User: An exposed phenylalanine sits among the strands of this site, near a pair of histidines. It belongs to the target, a single-stranded DNA-binding protein from Bacillota, and the binder is a helical minibinder.

Target sequence: MNKVFLIGRMTSEPELRYTNTQTAVLRFSVALDRGKDKNGADRGADFPSVLAFGRTAENLSKFVGKGNRVAIDGHIHTGKYTKQNGDTVYTTDVIVDRVEFIDWKESGPKPDNQAPAGFETISDDDVPF

Starting binder: GSYYEYELLTSLYRLTVLLDDAKAADPNFTKEQARALARKSFSDEKVARFWDDFQKQIDRFFQ

A model of the two together, with the target as the first chain:
Amino acid sequence: MNKVFLIGRMTSEPELRYTNTQTAVLRFSVALDRGKDKNGADRGADFPSVLAFGRTAENLSKFVGKGNRVAIDGHIHTGKYTKQNGDTVYTTDVIVDRVEFIDWKESGPKPDNQAPAGFETISDDDVPF
Amino acid sequence: GSYYEYELLTSLYRLTVLLDDAKAADPNFTKEQARALARKSFSDEKVARFWDDFQKQIDRFFQ
């Protein structure tokens, strides 16, 4: 079993790229807040790397900007490659299988969420469009 | 998405990152250097399997 469920905020405006196979690729990080300790001090956040491909990548880029929340249903993909200087880089990415939009860009089109059964976003019922 | 498709797509994405970094470090970075970098950077299995796509990605990068 290899499944990951995340709810977090996009850390920067994502930049859409295309492979030579004309598949969209979006790489971004999500901020997963750890909350506060018993004294009210922030415990920081986790920043997992996320990859989306194809229509999912296009939809994420279209609807979500920096600071907006997304719910991610995905899986872990690990790999490695060697940099030009000879250093080996080990990678861990969450691959998006499905996305649920929670917040979105104020001036853009509105998403149509395709959540699994029993999953809801706060914003769906309030979208006037 | 199959396992093979994700291995290819992640490899192409990482190749793009490698090419961006190499070009930033050396404005005279060439297509032949990019091919050599791809051969060194990925496993022999990935290079054997994905070489046609790696070459196409490199060609696109230098367009």

What kind of evidence is there?

Model: All structures and effects come from computation, and none from experiment. Each variant is compared with the incumbent, the best design so far.

User: In the binder's first helix, Thr10 rests on target Phe53 and His77, and Asp20 forms a salt bridge with target Arg17. What do T10I and D20V do?

Model: The ranking is essentially unchanged, so the incumbent stays. Ile10 adds target Leu51, while Val20 gives up the salt bridge. A gain may offset a loss.

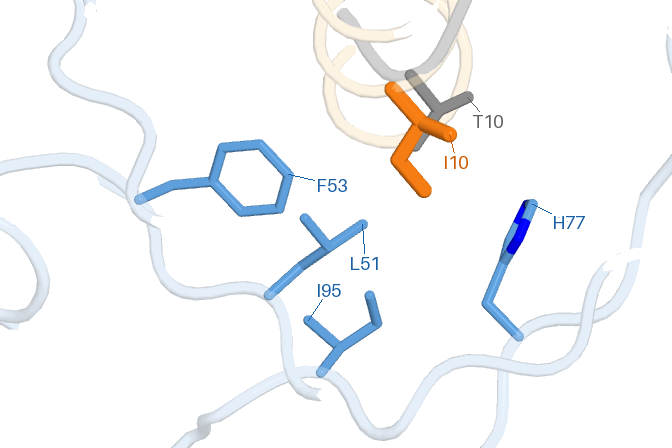
T10I beside target Leu51, Phe53, His77 and Ile95, with the old side chain gray, the new one orange and target residues blue. These views use one predicted model apiece and draw its polar contacts as dashes; the description keeps to bonds found in a majority of the models.

User: Binder Leu18, in the same helix, lies against target Tyr81, and loop residue Phe29 grazes target Gln84. What about L18E with F29L?

Model: This variant ranks lower. Glu18 still meets Tyr81, but Leu29 has no steady contact, and binder Arg14 loses target Thr91 and Asp93. Either substitution could be disturbing that patch.

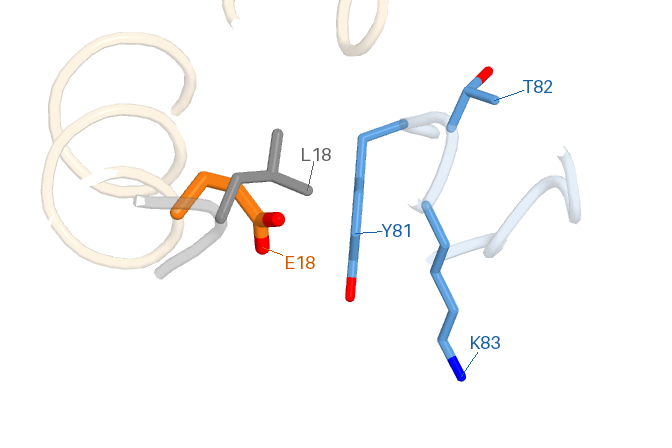
L18E with target Tyr81, Thr82 and Lys83.

User: Tyr6, early in the first helix, covers target Phe53, His75 and Ile95. And Y6A?

Model: It is expected to reduce affinity. Ala6 only brushes His75, so a methyl group is probably too short to cover this surface.

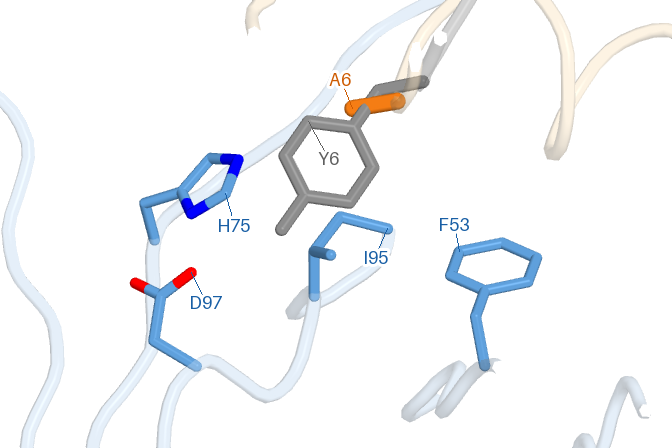
Y6A with target Phe53, His75, Ile95 and Asp97.

User: A turn along, binder Leu9 touches target Thr23 and Phe53. How does L9H fare?

Model: The prediction is a destabilized complex. His9 keeps both partners, but its polar ring may suit Phe53 less well than leucine does.

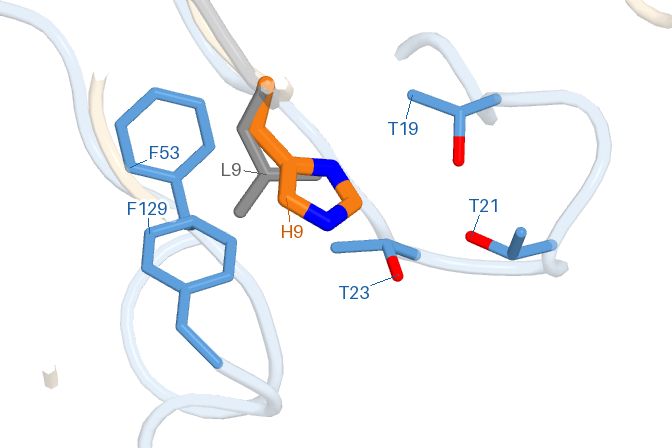
L9H with target Thr19, Thr21, Thr23, Phe53 and Phe129.

User: Binder Leu12 contacts target Thr19, and Ser41, in the second helix, hydrogen-bonds to the backbone of target Thr82. What follows from L12P with S41R?

Model: The variant ranks far lower, and its placement is uncertain. Proline may break the first helix, or arginine may crowd the backbone pairing.

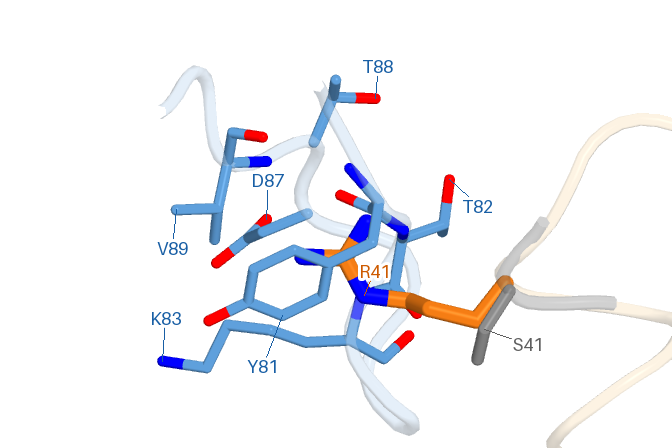
S41R laid onto the earlier design's pose, with target Tyr81, Thr82, Lys83, Asp87, Thr88 and Val89.

User: Arg14, midway along the first helix, leans on target Tyr81 and Thr91 and forms a salt bridge with Asp93. What does R14L do?

Model: It is expected to reduce affinity sharply, and no reliable binding mode emerges. Leucine is shorter and offers Asp93 no polar partner, which plausibly explains the drop.

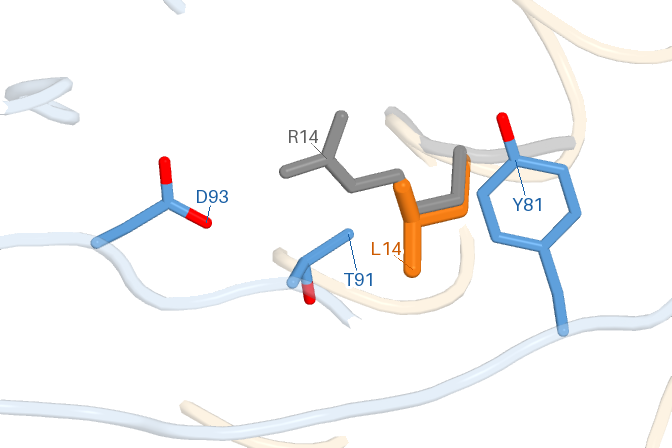
R14L with target Tyr81, Thr91 and Asp93.

User: Suppose Y6F, at the ring covering target Phe53, His75 and Ile95, comes with A22R, where the binder's alanine skims target Gln84?

Model: Together they are predicted to destabilize the complex greatly, leaving the pose unresolved. The missing hydroxyl or the bulky new cation could be responsible.

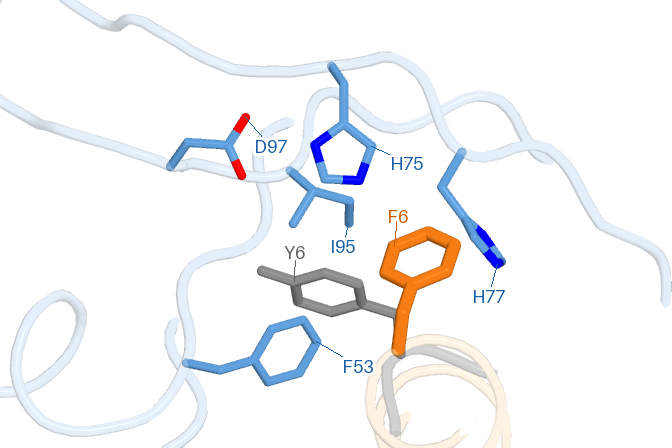
Y6F laid onto the earlier design's pose, with target Phe53, His75, His77, Ile95 and Asp97.

User: How about L9Y, replacing the leucine against target Thr23 and Phe53?

Model: It ranks lower. Tyr9 keeps those contacts, while binder Arg14 now sits near the like charge of target Arg27. Given the histidine result, this position seems to prefer an aliphatic side chain to a ring.

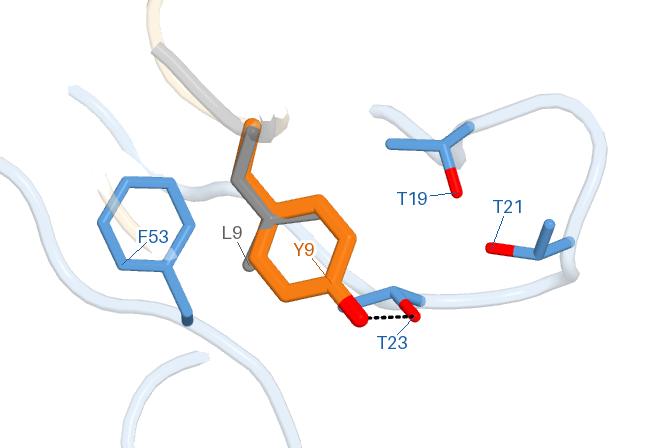
L9Y with target Thr19, Thr21, Thr23 and Phe53.

User: Binder Tyr13 spans target Val25, Arg27 and Leu51, and Asp53, in the third helix, hydrogen-bonds to target Asn20. What of Y13F with D53E?

Model: Expected affinity falls. Both new residues keep their partners, so their contacts do not explain it, though binder Arg14 again approaches target Arg27.

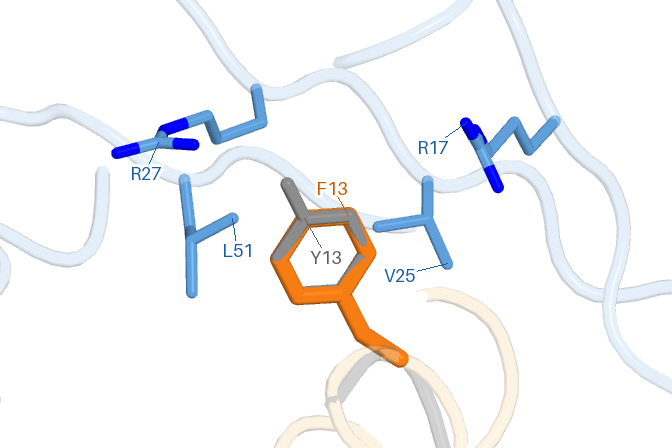
Y13F with target Arg17, Val25, Arg27 and Leu51.

User: What happens with L18F and F29Q, where the old residues meet target Tyr81 and, faintly, Gln84?

Model: This pair ranks much lower and cannot be placed with confidence. Phe18 may be too bulky, or losing Phe29 may unsettle the binder's fold. Both variants altering these positions change them together, so the cause stays open.

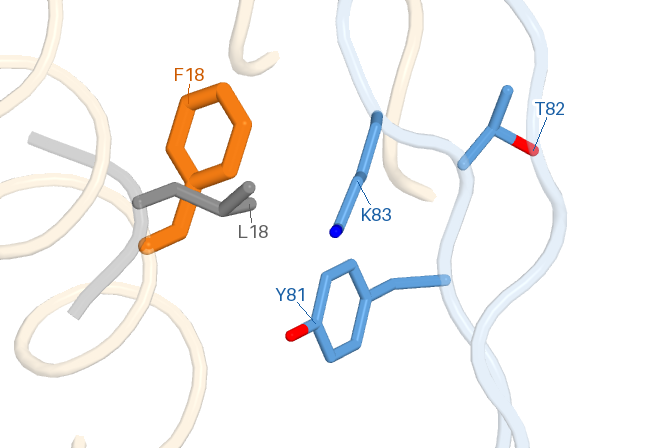
L18F with target Tyr81, Thr82 and Lys83.

User: Binder Thr10 touches target Phe53 and His77, and Ser41 bonds to target Thr82. What if T10I accompanies S41A?

Model: The complex is predicted to be stabilized, and this variant becomes the incumbent. Ile10 adds target Leu51 and Ile95, plausibly filling a hydrophobic patch. Ala41 loses the side-chain hydrogen bond but keeps the backbone one, and binder Lys40 now contacts Thr82. Neither substitution can take sole credit.

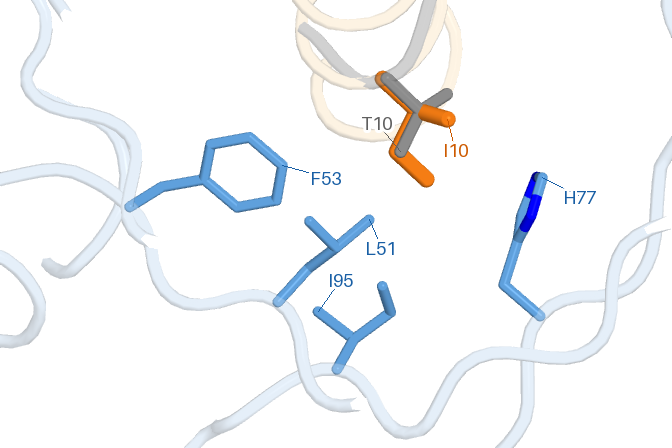
T10I with target Leu51, Phe53, His77 and Ile95.

User: Here binder Arg14 engages target Tyr81, Thr91 and Asp93, while binder Asp53 hardly reaches target Asn20 and Thr21. And R14K with D53M?

Model: That ranks lower. Lys14 keeps Tyr81 and hydrogen-bonds to Thr91 but misses Asp93, so positive charge alone may not suffice. Met53 meets target Thr21 and Pro128, while binder Ile10 loses target Leu51, and either substitution could matter.

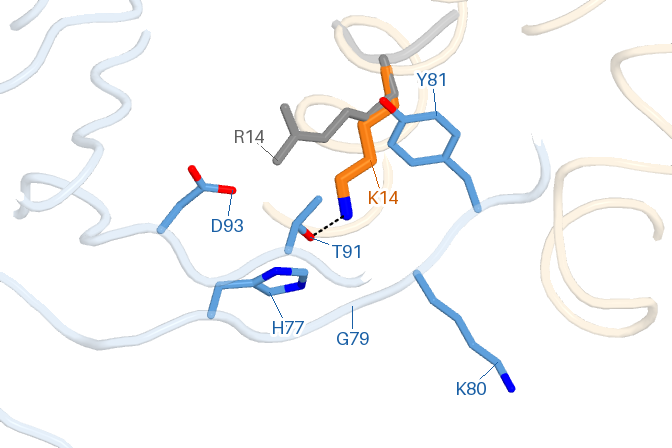
R14K with target His77, Gly79, Lys80, Tyr81, Thr91 and Asp93.

User: In this incumbent, Tyr6 contacts target Phe53, His75 and Ile95 and hydrogen-bonds to Asp97. What does Y6E do?

Model: It is expected to enhance affinity and is carried forward. Glu6 gives up Phe53 and Asp97 but hydrogen-bonds to His75 and still touches Ile95. The position seems to reward length with a polar tip, which tyrosine and glutamate have and alanine and phenylalanine do not.

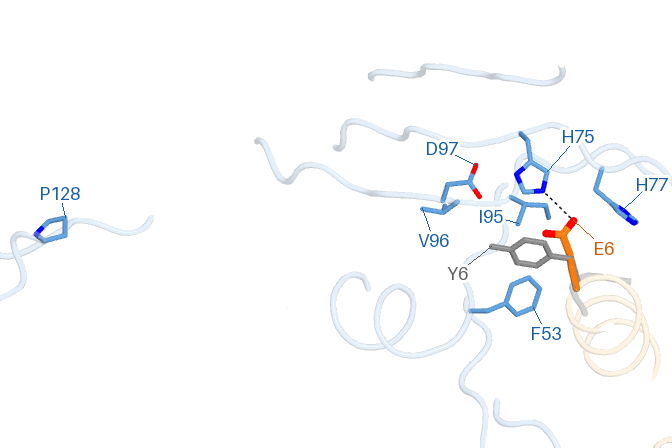
Y6E with target Phe53, His75, His77, Ile95, Val96, Asp97 and Pro128.

User: Binder Ile10 touches target Leu51, Phe53, His77 and Ile95, and Arg60, in the third helix, skirts the target loop around Thr19. How do I10T and R60L compare?

Model: They rank about level with the incumbent, which stays. Thr10 loses Leu51 and Ile95, binder Glu6 gains His77, and Leu60 remains peripheral. Isoleucine's extra contacts may therefore be worth little, unless R60L compensates.

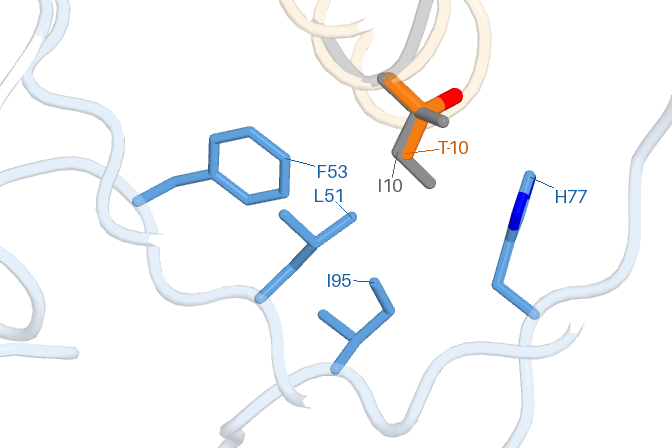
I10T with target Leu51, Phe53, His77 and Ile95.

User: Binder Glu6 bonds to target His75, and Arg14 now just lies against target Tyr81. What about E6I with R14A?

Model: Strong destabilization is predicted, with no dependable pose. Both positions lose their polar ends, which fits the earlier pattern, though their shares cannot be separated.

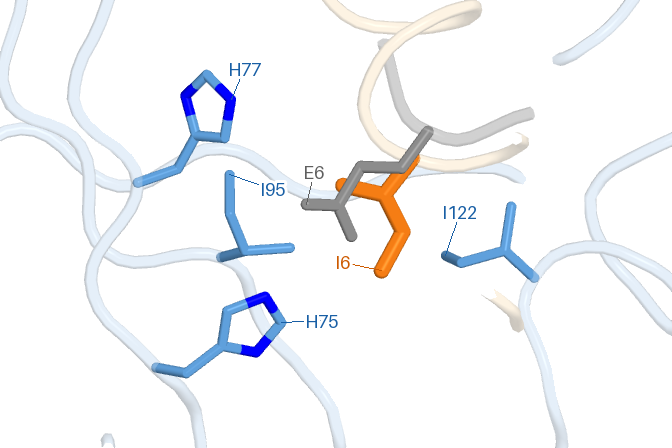
E6I with target His75, His77, Ile95 and Ile122.

User: Consider R14Y, at that arginine on target Tyr81, with Q57L, where the third helix's glutamine touches target Thr19 and hydrogen-bonds to the Asn20 backbone.

Model: The variant ranks higher and takes over as incumbent. Tyr14 contacts Tyr81 and Thr91 and hydrogen-bonds to Asp93, a bond Lys14 misses and leucine and alanine side chains cannot make. Leu57 keeps only Thr19, and binder Leu18 gains target Lys83. Tyrosine's reach is a plausible reason, but Q57L may contribute.

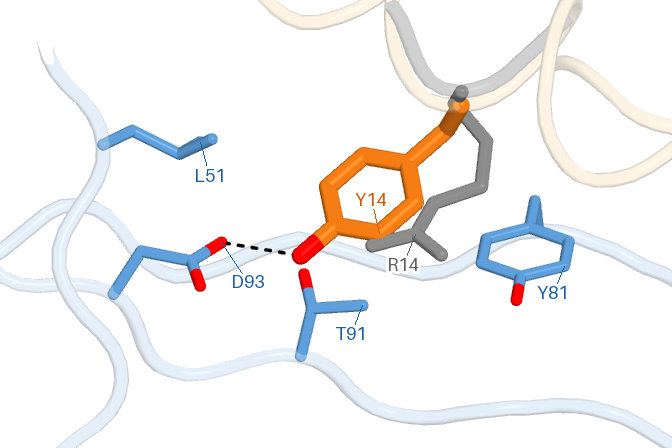
R14Y with target Leu51, Tyr81, Thr91 and Asp93.

User: Ser2, in the binder's opening loop, brushes target Asp124. What does S2G do?

Model: Expected affinity is about the same, and the incumbent stays. Gly2 makes no lasting contact, suggesting this position contributes little.

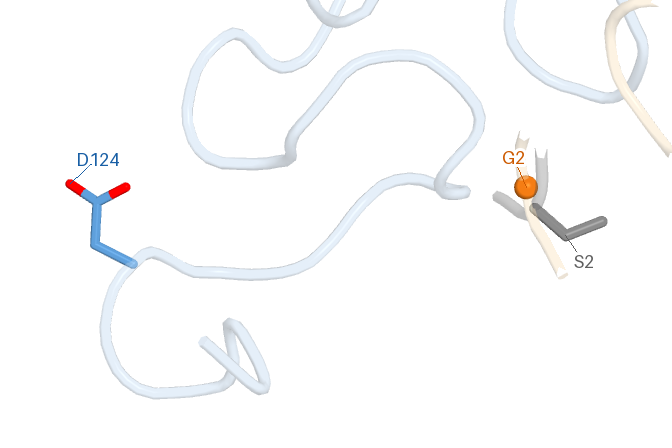
S2G with target Asp124.

User: Which design is best overall?

Model: The one carrying Y6E, T10I, R14Y, S41A and Q57L. It ranks far higher than the start, with a confidently predicted interface.

Final binder: GSYYEEELLISLYYLTVLLDDAKAADPNFTKEQARALARKAFSDEKVARFWDDFQKLIDRFFQ

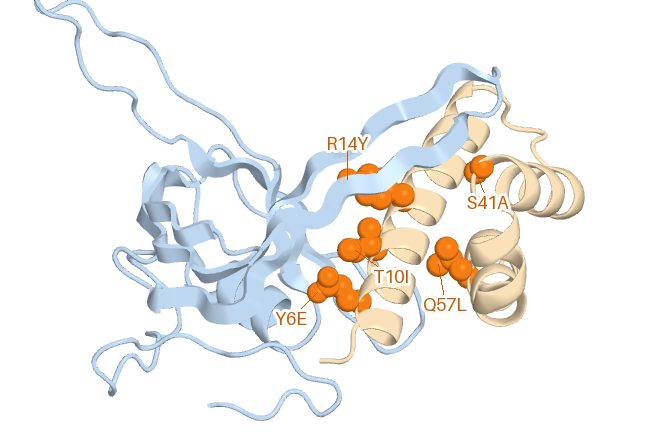
The final complex, with the target pale blue, the binder pale orange and side chains that differ from the start as orange spheres.

User: What does this target want from a binder?

Model: The predictions favor a first helix laid across the target's strands, with polar tips flanking a hydrophobic center. Binder position 6 does best with glutamate bonding to target His75, despite the nearby Asp97. Position 14 favors tyrosine or arginine, which can lie along target Tyr81 and reach Asp93. Between them, Leu9 and isoleucine or threonine at 10 cover target Phe53, and Tyr13 covers target Val25, Arg27 and Leu51.

Around this core, the best design keeps Leu18 on target Tyr81, Asp20 paired with target Arg17, a small residue at 41 backbone-bonded to target Thr82, and Leu57 on target Thr19, though none is tested alone.

The predictions argue against alanine at 6, rings at 9 and leucine at 14. Less certainly, because the substitutions come in pairs, they discourage other nonpolar residues at 6, lysine or alanine at 14, proline at 12, arginine at 41, and replacing Leu18 and Phe29 together.